# Mutating a nanobody against a Nocardioides recombinase domain protein

The target is a resolvase/invertase-type recombinase catalytic domain-containing protein from Nocardioides.

Target sequence, possibly a single domain: MSNPRPVLLGYIRADVLKSASRIRRVQAQLASFAHREVFSLGTVYVEEGIDSGVFHSLLDELAHDDSVWGVVVPDLRHLTVVEQLLLRTRGDAAGIPLLIADHARGRLT

Starting nanobody, numbered sequentially along the chain: QVQLQESGGGLVQAGGSLRLSCVASGRTVEDLMTVWFRQAPGKERKFVAAIRDEKILYAESVKGRFTISRDNAKNTVHLQMNSLKPEDTAVYYCHSVDVGFGGAYWGKGTQVTVSS

Folding the sequences together gives this model.
């Protein structure tokens, strides 16, 4: 039995990280970031740099899984401008929250 | 610039109630995902409740006792806490994420102390 938290899906472009060991390390970093921000990390989608449809699969999970509340990426190099627009303009009333690990540290001043 | 202010904490006897408020400025709460969490001294942050649009989630330990809600006219998210127990004693924080990629924000916290 788990104590539920809102779930974030991860998204990583393999061509940005270039190695399997960096991908694993970044996945662990995303999990730690999500936990610190009081979320849990769900599926981490890894885009292999070919027209693989991986981003489309992420959008499908967002559309069909009510436990998913947002998306996390290591930084914006992992999303194209079109992908960023798709997340912001989905048909939900408020769009999809996007968190940027290690650099998304907005604080009250 | 987004700012969050919590209020409504205090000392209450077990079985009592408190209502916490998280007032946002710089963004409308409709454009925020808001999470309440709590932290007791020396312990990890614990998720309490979250609201985004029409979606609401509660931790099992508070389900049925706490209610999260949003008042768009006052740009405020509330946490109504009923049937309080000593184990609810903690600093309560609101944490919001801007859907417009404006970042994540934390309030400064409000102390809730439940005496037995």
């Amino acid at each position: 039995m788990s104590n539920p938290r809102p779930v974030l899906l991860g998204y990583i472009r393999a061509d940005v990280l270039k190695s399997a060991s960096r991908i694993r390390r970044v996945q662990a970093q995303l999990a730690s970031f999500a936990h610190r921000e009081v979320f849990s990390l769900g599926t981490v989608y890894v885009e292999e740099g070919i027209d693989s449809g991986v981003f489309h699969s992420l959008l499908d999970e967002l559309a069909h899984d009510d436990s998913v509340w947002g998306v996390v990426v290591p930084d914006l190099r992992h999303l194209t401008v079109v992908e960023q627009l798709l997340l912001r303009t989905r048909g939900d009333a408020a769009g999809i929250p996007l968190l940027i690990a290690d650099h998304a540290r907005g604080r009250l001043t | 610039q987004v700012q969050l202010q919590e209020s409504g904490g205090g000392l209450v006897q077990a079985g009592g109630s408190l209502r916490l408020s998280c007032v946002a400025s710089g963004r409308t709460v409709e454009d925020l995902m808001t999470v309440w969490f709590r932290q007791a001294p020396g312990k990890e942050r614990k998720f309490v409740a979250a609201i985004r649009d029409e979606k609401i989630l509660y931790a099992e330990s508070v389900k049925g006792r706490f209610t999260i809600s949003r008042d768009n006219a006052k740009n405020t998210v509330h946490l109504q806490m009923n049937s309080l127990k000593p184990e609810d004693t903690a600093v309560y924080y609101c944490h919001s994420v801007d859907v417009g990629f404006g970042g994540a924000y934390w309030g400064k916290g409000t102390q809730v102390t439940v005496s037995s």

All structures and binding effects described here are computed predictions, and none has been measured in the laboratory.

1. The mutation L57M, in CDR2 of the nanobody, gives a predicted gain in binding. Leu57 rests against target residues Pro4, Arg5, Pro6 and Trp69, and Met57 meets the same four. Since the partners are unchanged, the benefit may come from fit: methionine is unbranched and flexible, and could settle more easily among the proline and tryptophan rings. This mutant becomes the baseline, the design against which the next is compared.

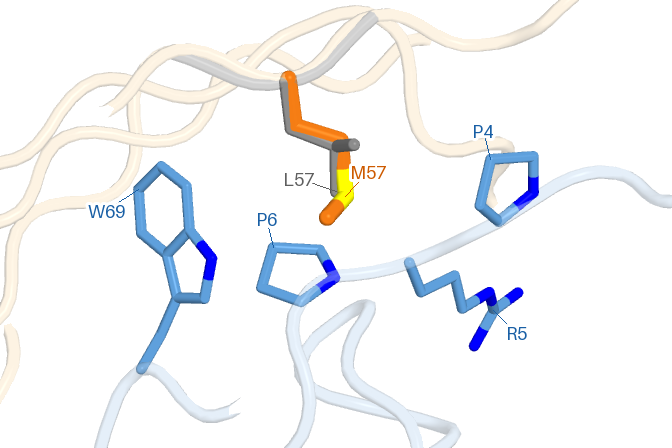
L57M beside target Pro4, Arg5, Pro6 and Trp69, with the old side chain in gray, the new one in orange and target residues in blue. Dashes in these pictures mark polar contacts in a single prediction; a bond that most other predictions lack is treated as absent in the text.

2. M33I/I51L/V99I changes one residue in each CDR and brings a large predicted loss. In the baseline, Met33 lies against target Phe39, Trp69 and Pro97, Ile51 only grazes that tryptophan, and Val99 covers the target loop from Gly95 to Pro97. The mutant cannot be placed reliably on the target, so there are no new contacts to compare and no single mutation can be blamed. The baseline stays.

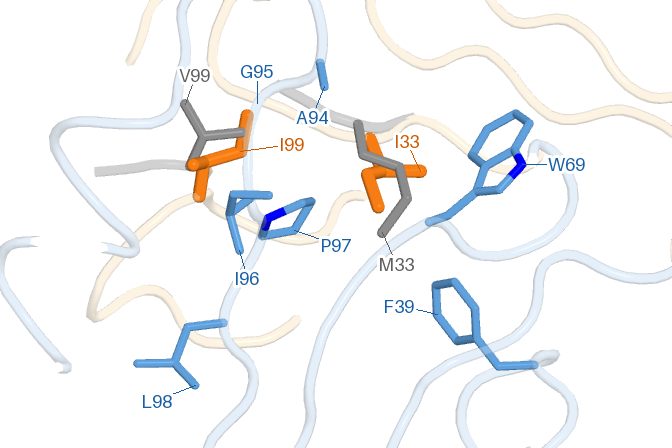
V99I and M33I with target Phe39, Trp69 and the stretch from Ala94 to Leu98.

3. A predicted gain follows from D53R/V99I/A104T. In CDR2, Asp53 hardly reaches target Ala94, whereas the longer Arg53 hydrogen bonds to the backbone of target Asp92 and leans on Gly95 of the same chain. Arginine can donate to a backbone carbonyl, as aspartate cannot. In CDR3, Ile99 keeps target Gly95 and Ile96 but leaves Pro97, and Thr104 remains peripheral. The new bond is a plausible contributor, although the mutations are not separated here. All three join the baseline.

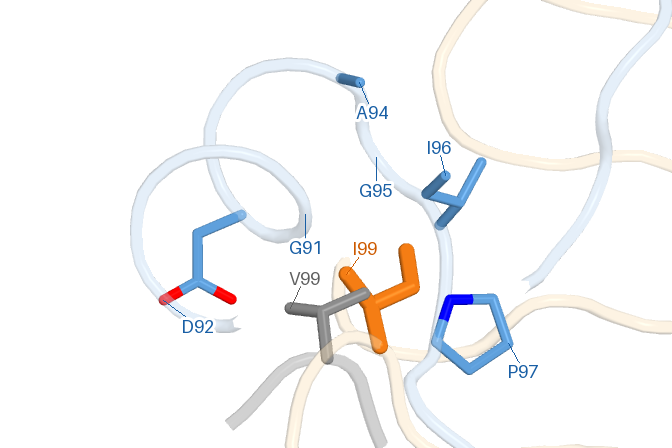
V99I near target Gly91, Asp92 and Ala94 through Pro97.

4. G100L/G102R/G103D replaces three CDR3 glycines, and the result is a large predicted loss. Gly100 forms a backbone-to-backbone hydrogen bond with Leu98 in a target strand, while Leu100 holds no lasting contact. Arg102 acquires a hydrogen bond to target Gln84 and meets target Leu98 and Ile100, but the binder's Asp103 finds no steady partner. Glycine permits backbone shapes that are difficult for other residues, so the altered loop may no longer line up with the strand. The mutant is discarded.

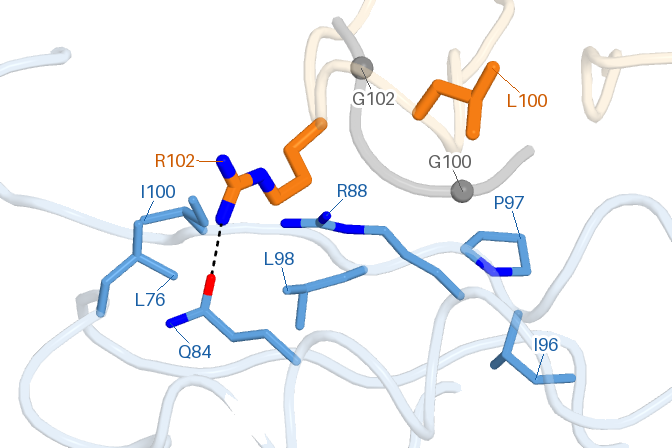
G102R and G100L with target Gln84, Arg88, Leu98 and Ile100.

5. On its own, R53G produces a predicted loss. Without a side chain, binder position 53 gives up both the hydrogen bond to target Asp92 and the contact with target Gly95, and merely brushes Ala94 between them. Its neighbor Arg52 also loses hydrogen bonds to the target backbone at Val68 and Ala94. This suggests that Arg53 contributes directly and may also steady CDR2, and it remains in the baseline.

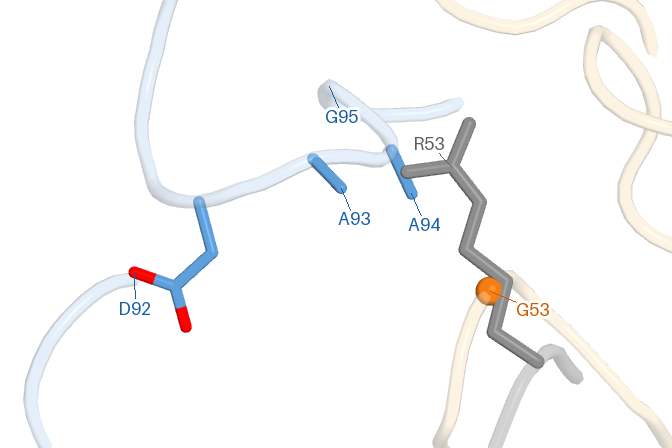
R53G facing target Asp92, Ala93, Ala94 and Gly95.

6. For R27E/I56R/T104S, the predicted loss is large. Binder position 27, in CDR1, has no persistent target contact before or after. Position 56 only skims target Trp69 in both forms, and position 104 stays at the fringe near target Glu37. Elsewhere, the binder's Arg45 and Arg52 lose hydrogen bonds to target Arg5 and Val68, respectively. Contacts at the mutated sites do not explain the size of the loss, and none of the mutations is kept.

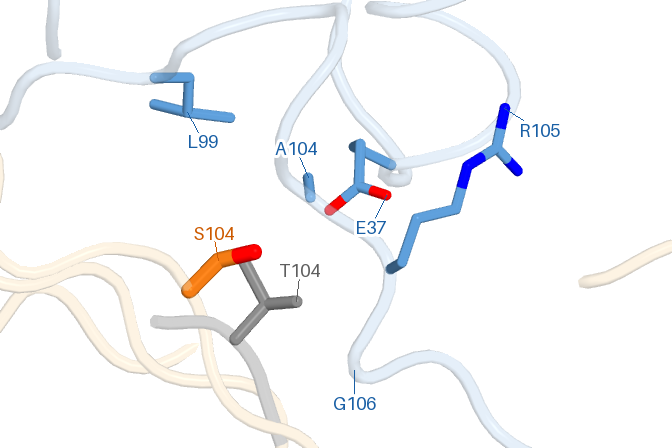
T104S near target Glu37, Leu99 and Ala104.

7. M33Q/I99V/T104S leads to a large predicted loss. Gln33 still meets target Trp69 and Pro97 but loses the contact Met33 makes with target Phe39, and it sets a polar amide against nonpolar rings. Val99 retains the partners of Ile99, and Ser104 is again marginal. The binder's Lys55 gains two hydrogen bonds to the target, while its Arg45 loses two. Burying the amide could be costly, but the other mutations may share responsibility. The baseline is unchanged.

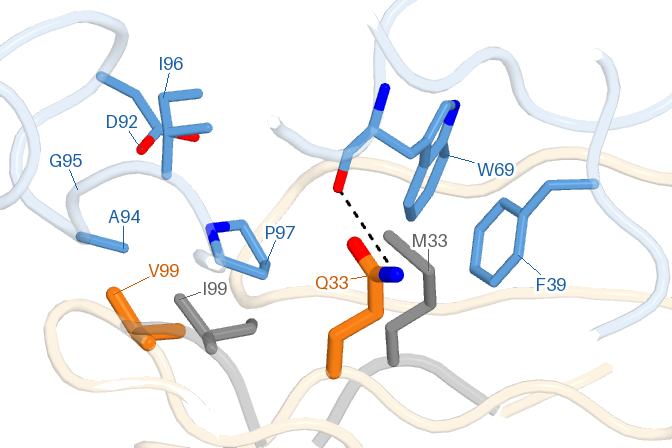
I99V and M33Q with target Phe39, Trp69, Gly95, Ile96 and Pro97.

8. With M33R/M57L/I99R, the design suffers a large predicted loss. No dependable arrangement of the complex emerges, so only the old contacts offer guidance. Met33 and Ile99 cover a largely nonpolar target surface formed by Phe39, Trp69 and Gly95 through Pro97, where two charged arginines would probably be hard to accommodate. M57L also reverses the favorable change of mutant 1. All three are rejected.

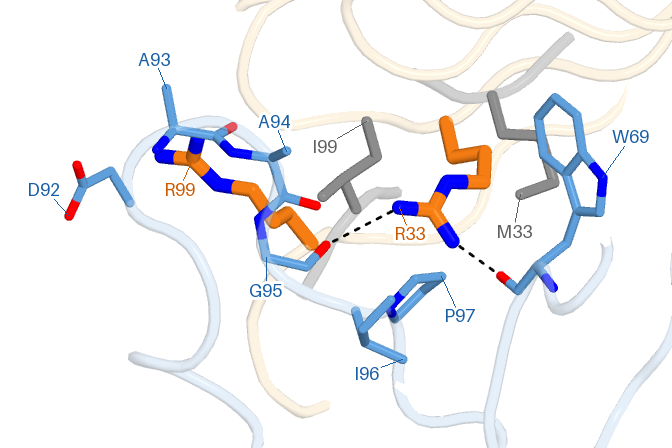
M33R and I99R with target Trp69 and the segment from Asp92 to Pro97.

9. R52L/I99S/Y105M results in a predicted loss. The binder's Arg52 both lies against target Trp69 and hydrogen bonds to the target backbone at Val68 and Ala94. Leu52 keeps the tryptophan contact, but its side chain cannot form such bonds. The small Ser99 scarcely reaches the loop that Ile99 covers, and binder position 105 has no stable contact either way. Arg53 also loses its bond to target Asp92. Reduced bonding and reduced packing may both matter, and the baseline stands.

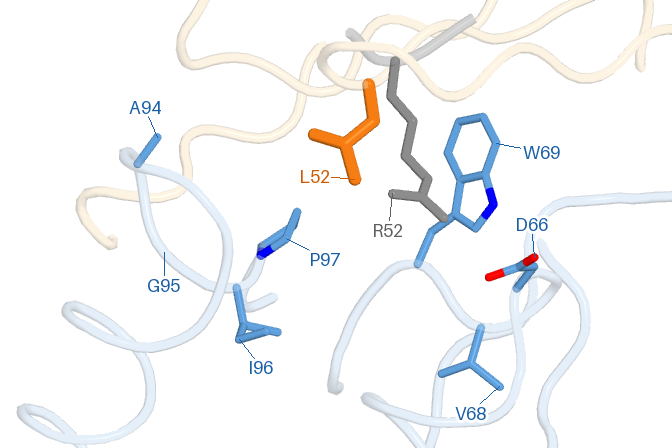
R52L beside target Val68, Trp69, Ala94 and Pro97.

10. Made singly, M33I gives a predicted loss. Ile33 touches the same target residues as Met33, namely Phe39, Trp69 and Pro97. Some packing is added elsewhere, but the binder's Arg52 loses both bonds to the target backbone, and its Arg45 loses a backbone bond to target Arg5. In this setting, the branched side chain may seat the nanobody a little differently. The baseline keeps Met33.

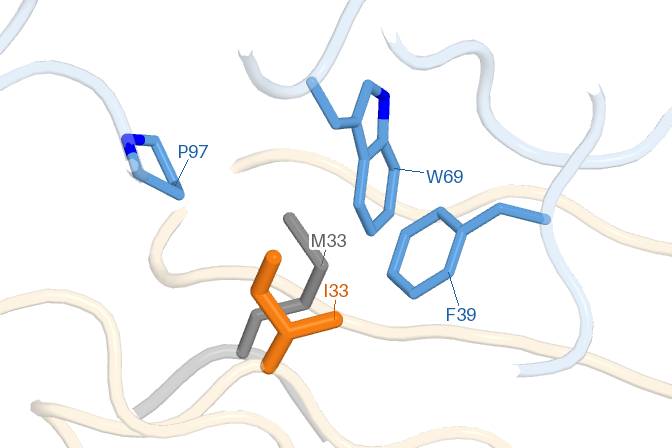
M33I against target Phe39, Trp69 and Pro97.

11. M33I/I51L/F101T yields a predicted gain. Ile33 holds target Trp69 and Pro97 but not Phe39, and Leu51, like Ile51, is only just in touch with target Trp69. Thr101 largely gives up the packing of Phe101 against target Arg88 and Leu98. Meanwhile the binder's Phe47, Met57 and Thr104 pick up target Pro4, Ser67 and Glu37, respectively. These exchanges do not clearly explain the gain. M33I is unfavorable alone, and M33I/I51L also appears in mutant 2, so the effect seems to depend on F101T or on the combination in this background. All three mutations enter the baseline.

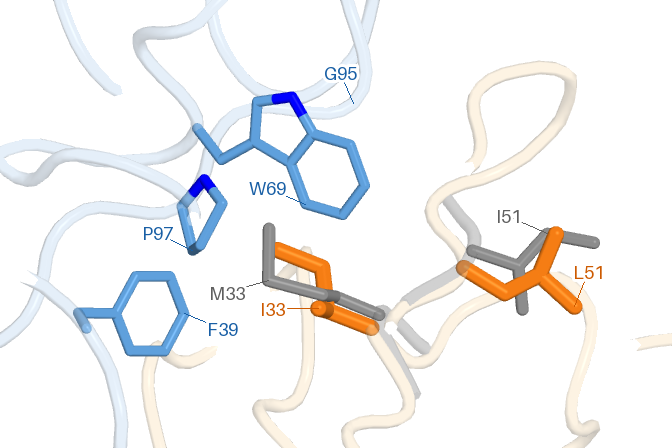
M33I and I51L with target Phe39, Trp69, Gly95 and Pro97.

12. The outcome of M57D is a predicted loss. Met57 fits against target Arg5, Pro6, Ser67 and Trp69, whereas the shorter Asp57 makes only glancing contacts and forms no salt bridge with that arginine. The binder's Phe47 and Trp106 also lose target Pro4 and Leu108, respectively. Together with mutant 1, this suggests that the site prefers a flexible nonpolar chain to a short charged one. Met57 is retained.

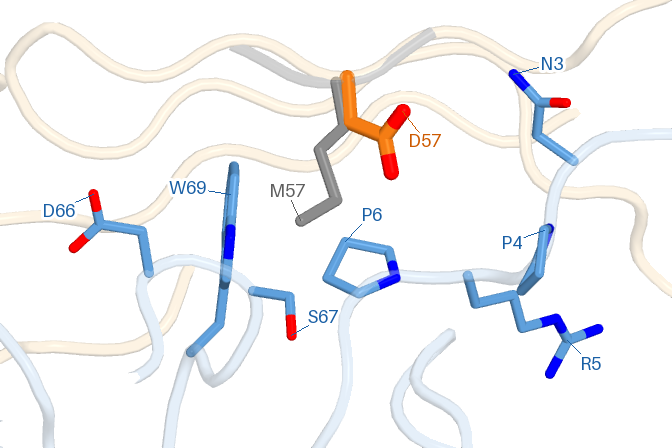
M57D among target Pro4, Arg5, Pro6, Ser67 and Trp69.

13. I33V/G102D/Y105F comes out as a predicted loss. Val33 keeps target Trp69 and Pro97 with a smaller side chain, and Phe105, like Tyr105, has no steady partner. Asp102 turns a marginal glycine site into a salt bridge with target Arg88 and a contact with target Ile100. However, Met57 loses target Ser67, and Trp106 loses target Leu108. The salt bridge may fail to repay the reduced packing or the loss of glycine's flexibility. The mutant is set aside.

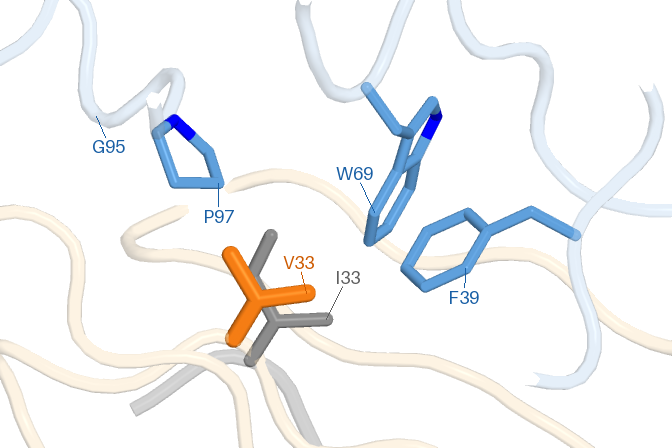
I33V beside target Phe39, Trp69, Gly95 and Pro97.

14. D98S leaves predicted binding essentially unchanged. Aspartate and serine at this CDR3 position both make only faint contact with target Pro97, so the side chain and its charge appear to matter little to the interface. With no clear advantage to serine, the baseline keeps Asp98.

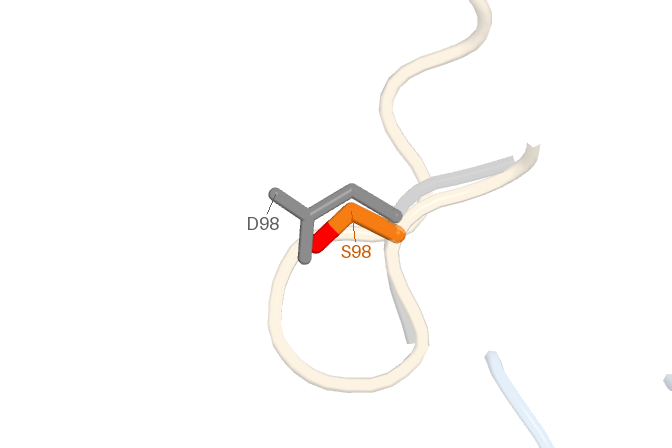
D98S, with no target residue close enough to be drawn.

15. A large predicted loss accompanies V35P/M57Y/Y58V. In the baseline, Val35 rests on target Val38, Met57 occupies the site by target Pro6 and Trp69, and Tyr58 grazes target Pro4. The mutant has no trustworthy modelled position, so explanations are tentative. Proline removes a backbone hydrogen bond donor and could disturb the nanobody fold, while a rigid tyrosine could be too bulky in place of Met57. Nothing is carried forward.

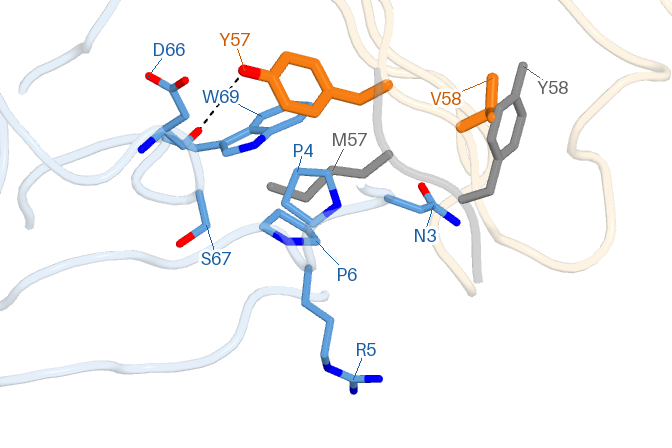
M57Y and Y58V with target Asn3 through Pro6, Ser67 and Trp69.

16. R53H/I56S/G102S incurs a predicted loss. His53 lacks the bond that Arg53 makes to the backbone of target Asp92, and Ser56 stays as peripheral as Ile56. Ser102 adds hydrogen bonds to target Arg88 and the backbone of target Leu98, but the binder's Lys55 and Trp106 lose target Trp69 and Leu108, respectively. The result agrees with mutant 5 on the value of Arg53, though it does not isolate that residue. The baseline holds.

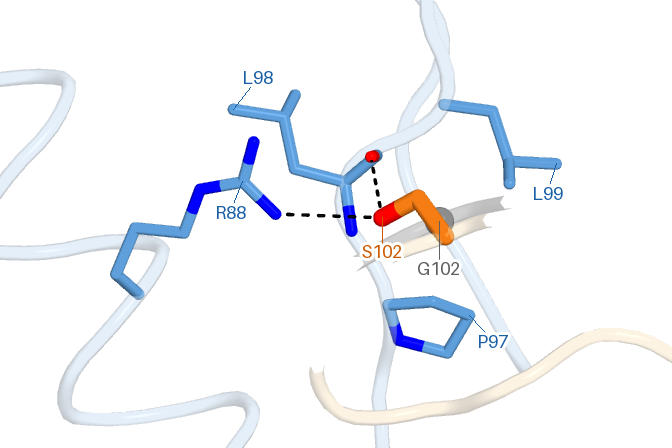
G102S near target Arg88, Pro97, Leu98 and Leu99.

17. R52F/T101N/G102S causes a large predicted loss. Phe52 lies against target Trp69 and Pro97 but cannot reproduce the bond from Arg52 to the backbone of target Ala94. Asn101 has no lasting contact, and Ser102 bonds to the backbone of target Ile100. The nanobody shifts on the surface, with Arg53 losing target Asp92 and Ile99 losing target Gly95. As in mutant 9, replacing Arg52 coincides with loss of its neighbor's bond, suggesting that the two arginines work together. The mutations are not adopted.

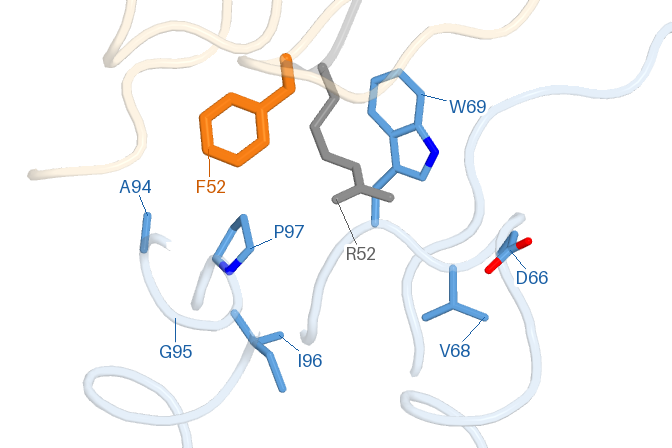
R52F beside target Val68, Trp69 and Ala94 through Pro97.

The best design is mutant 11, which carries M33I/I51L/D53R/L57M/V99I/F101T/A104T relative to the starting nanobody. It shows a large predicted gain over the start, and its interface is modelled with confidence.

Final sequence: QVQLQESGGGLVQAGGSLRLSCVASGRTVEDLITVWFRQAPGKERKFVAALRREKIMYAESVKGRFTISRDNAKNTVHLQMNSLKPEDTAVYYCHSVDIGTGGTYWGKGTQVTVSS

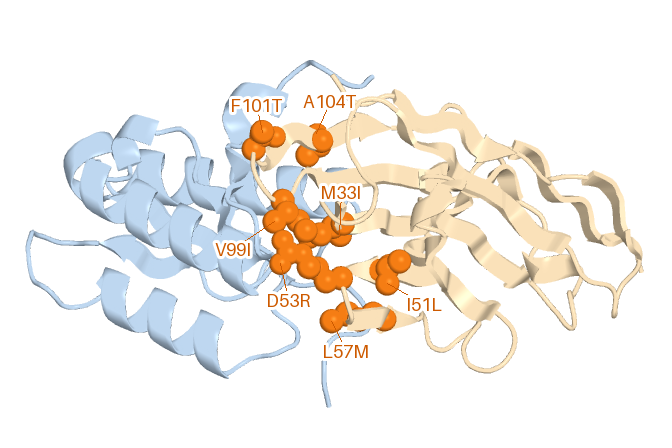
The final complex, with the target in pale blue, the nanobody in pale orange and side chains that differ from the start as orange spheres.

Against this target, the predictions favor a binder that covers the nonpolar surface around target Pro6, Val38, Phe39, Trp69 and Pro97. Methionine is the best of the residues tried at binder position 57, and aliphatic residues at 33, 35, 97 and 99 extend the cover, with the choice of methionine or isoleucine at 33 apparently depending on context. The framework residues Phe37 and Phe47 meet target Val38, while the binder's His95, Thr104 and Trp106 gather around target Glu37. Most of these supporting residues are untested by mutation.

The favored polar contacts are largely with the target backbone. Arginines at binder positions 52 and 53 reach it at Ala94 and Asp92, and the binder's Arg45 does so at Arg36. The predictions disfavor mutants that replace either CDR2 arginine, put polar or charged residues at binder positions 33, 57 or 99, or remove the three CDR3 glycines together. Every mutant that adds side-chain contacts at binder position 102 shows a predicted loss overall, so a new bond is best judged alongside whatever the rest of the interface gives up.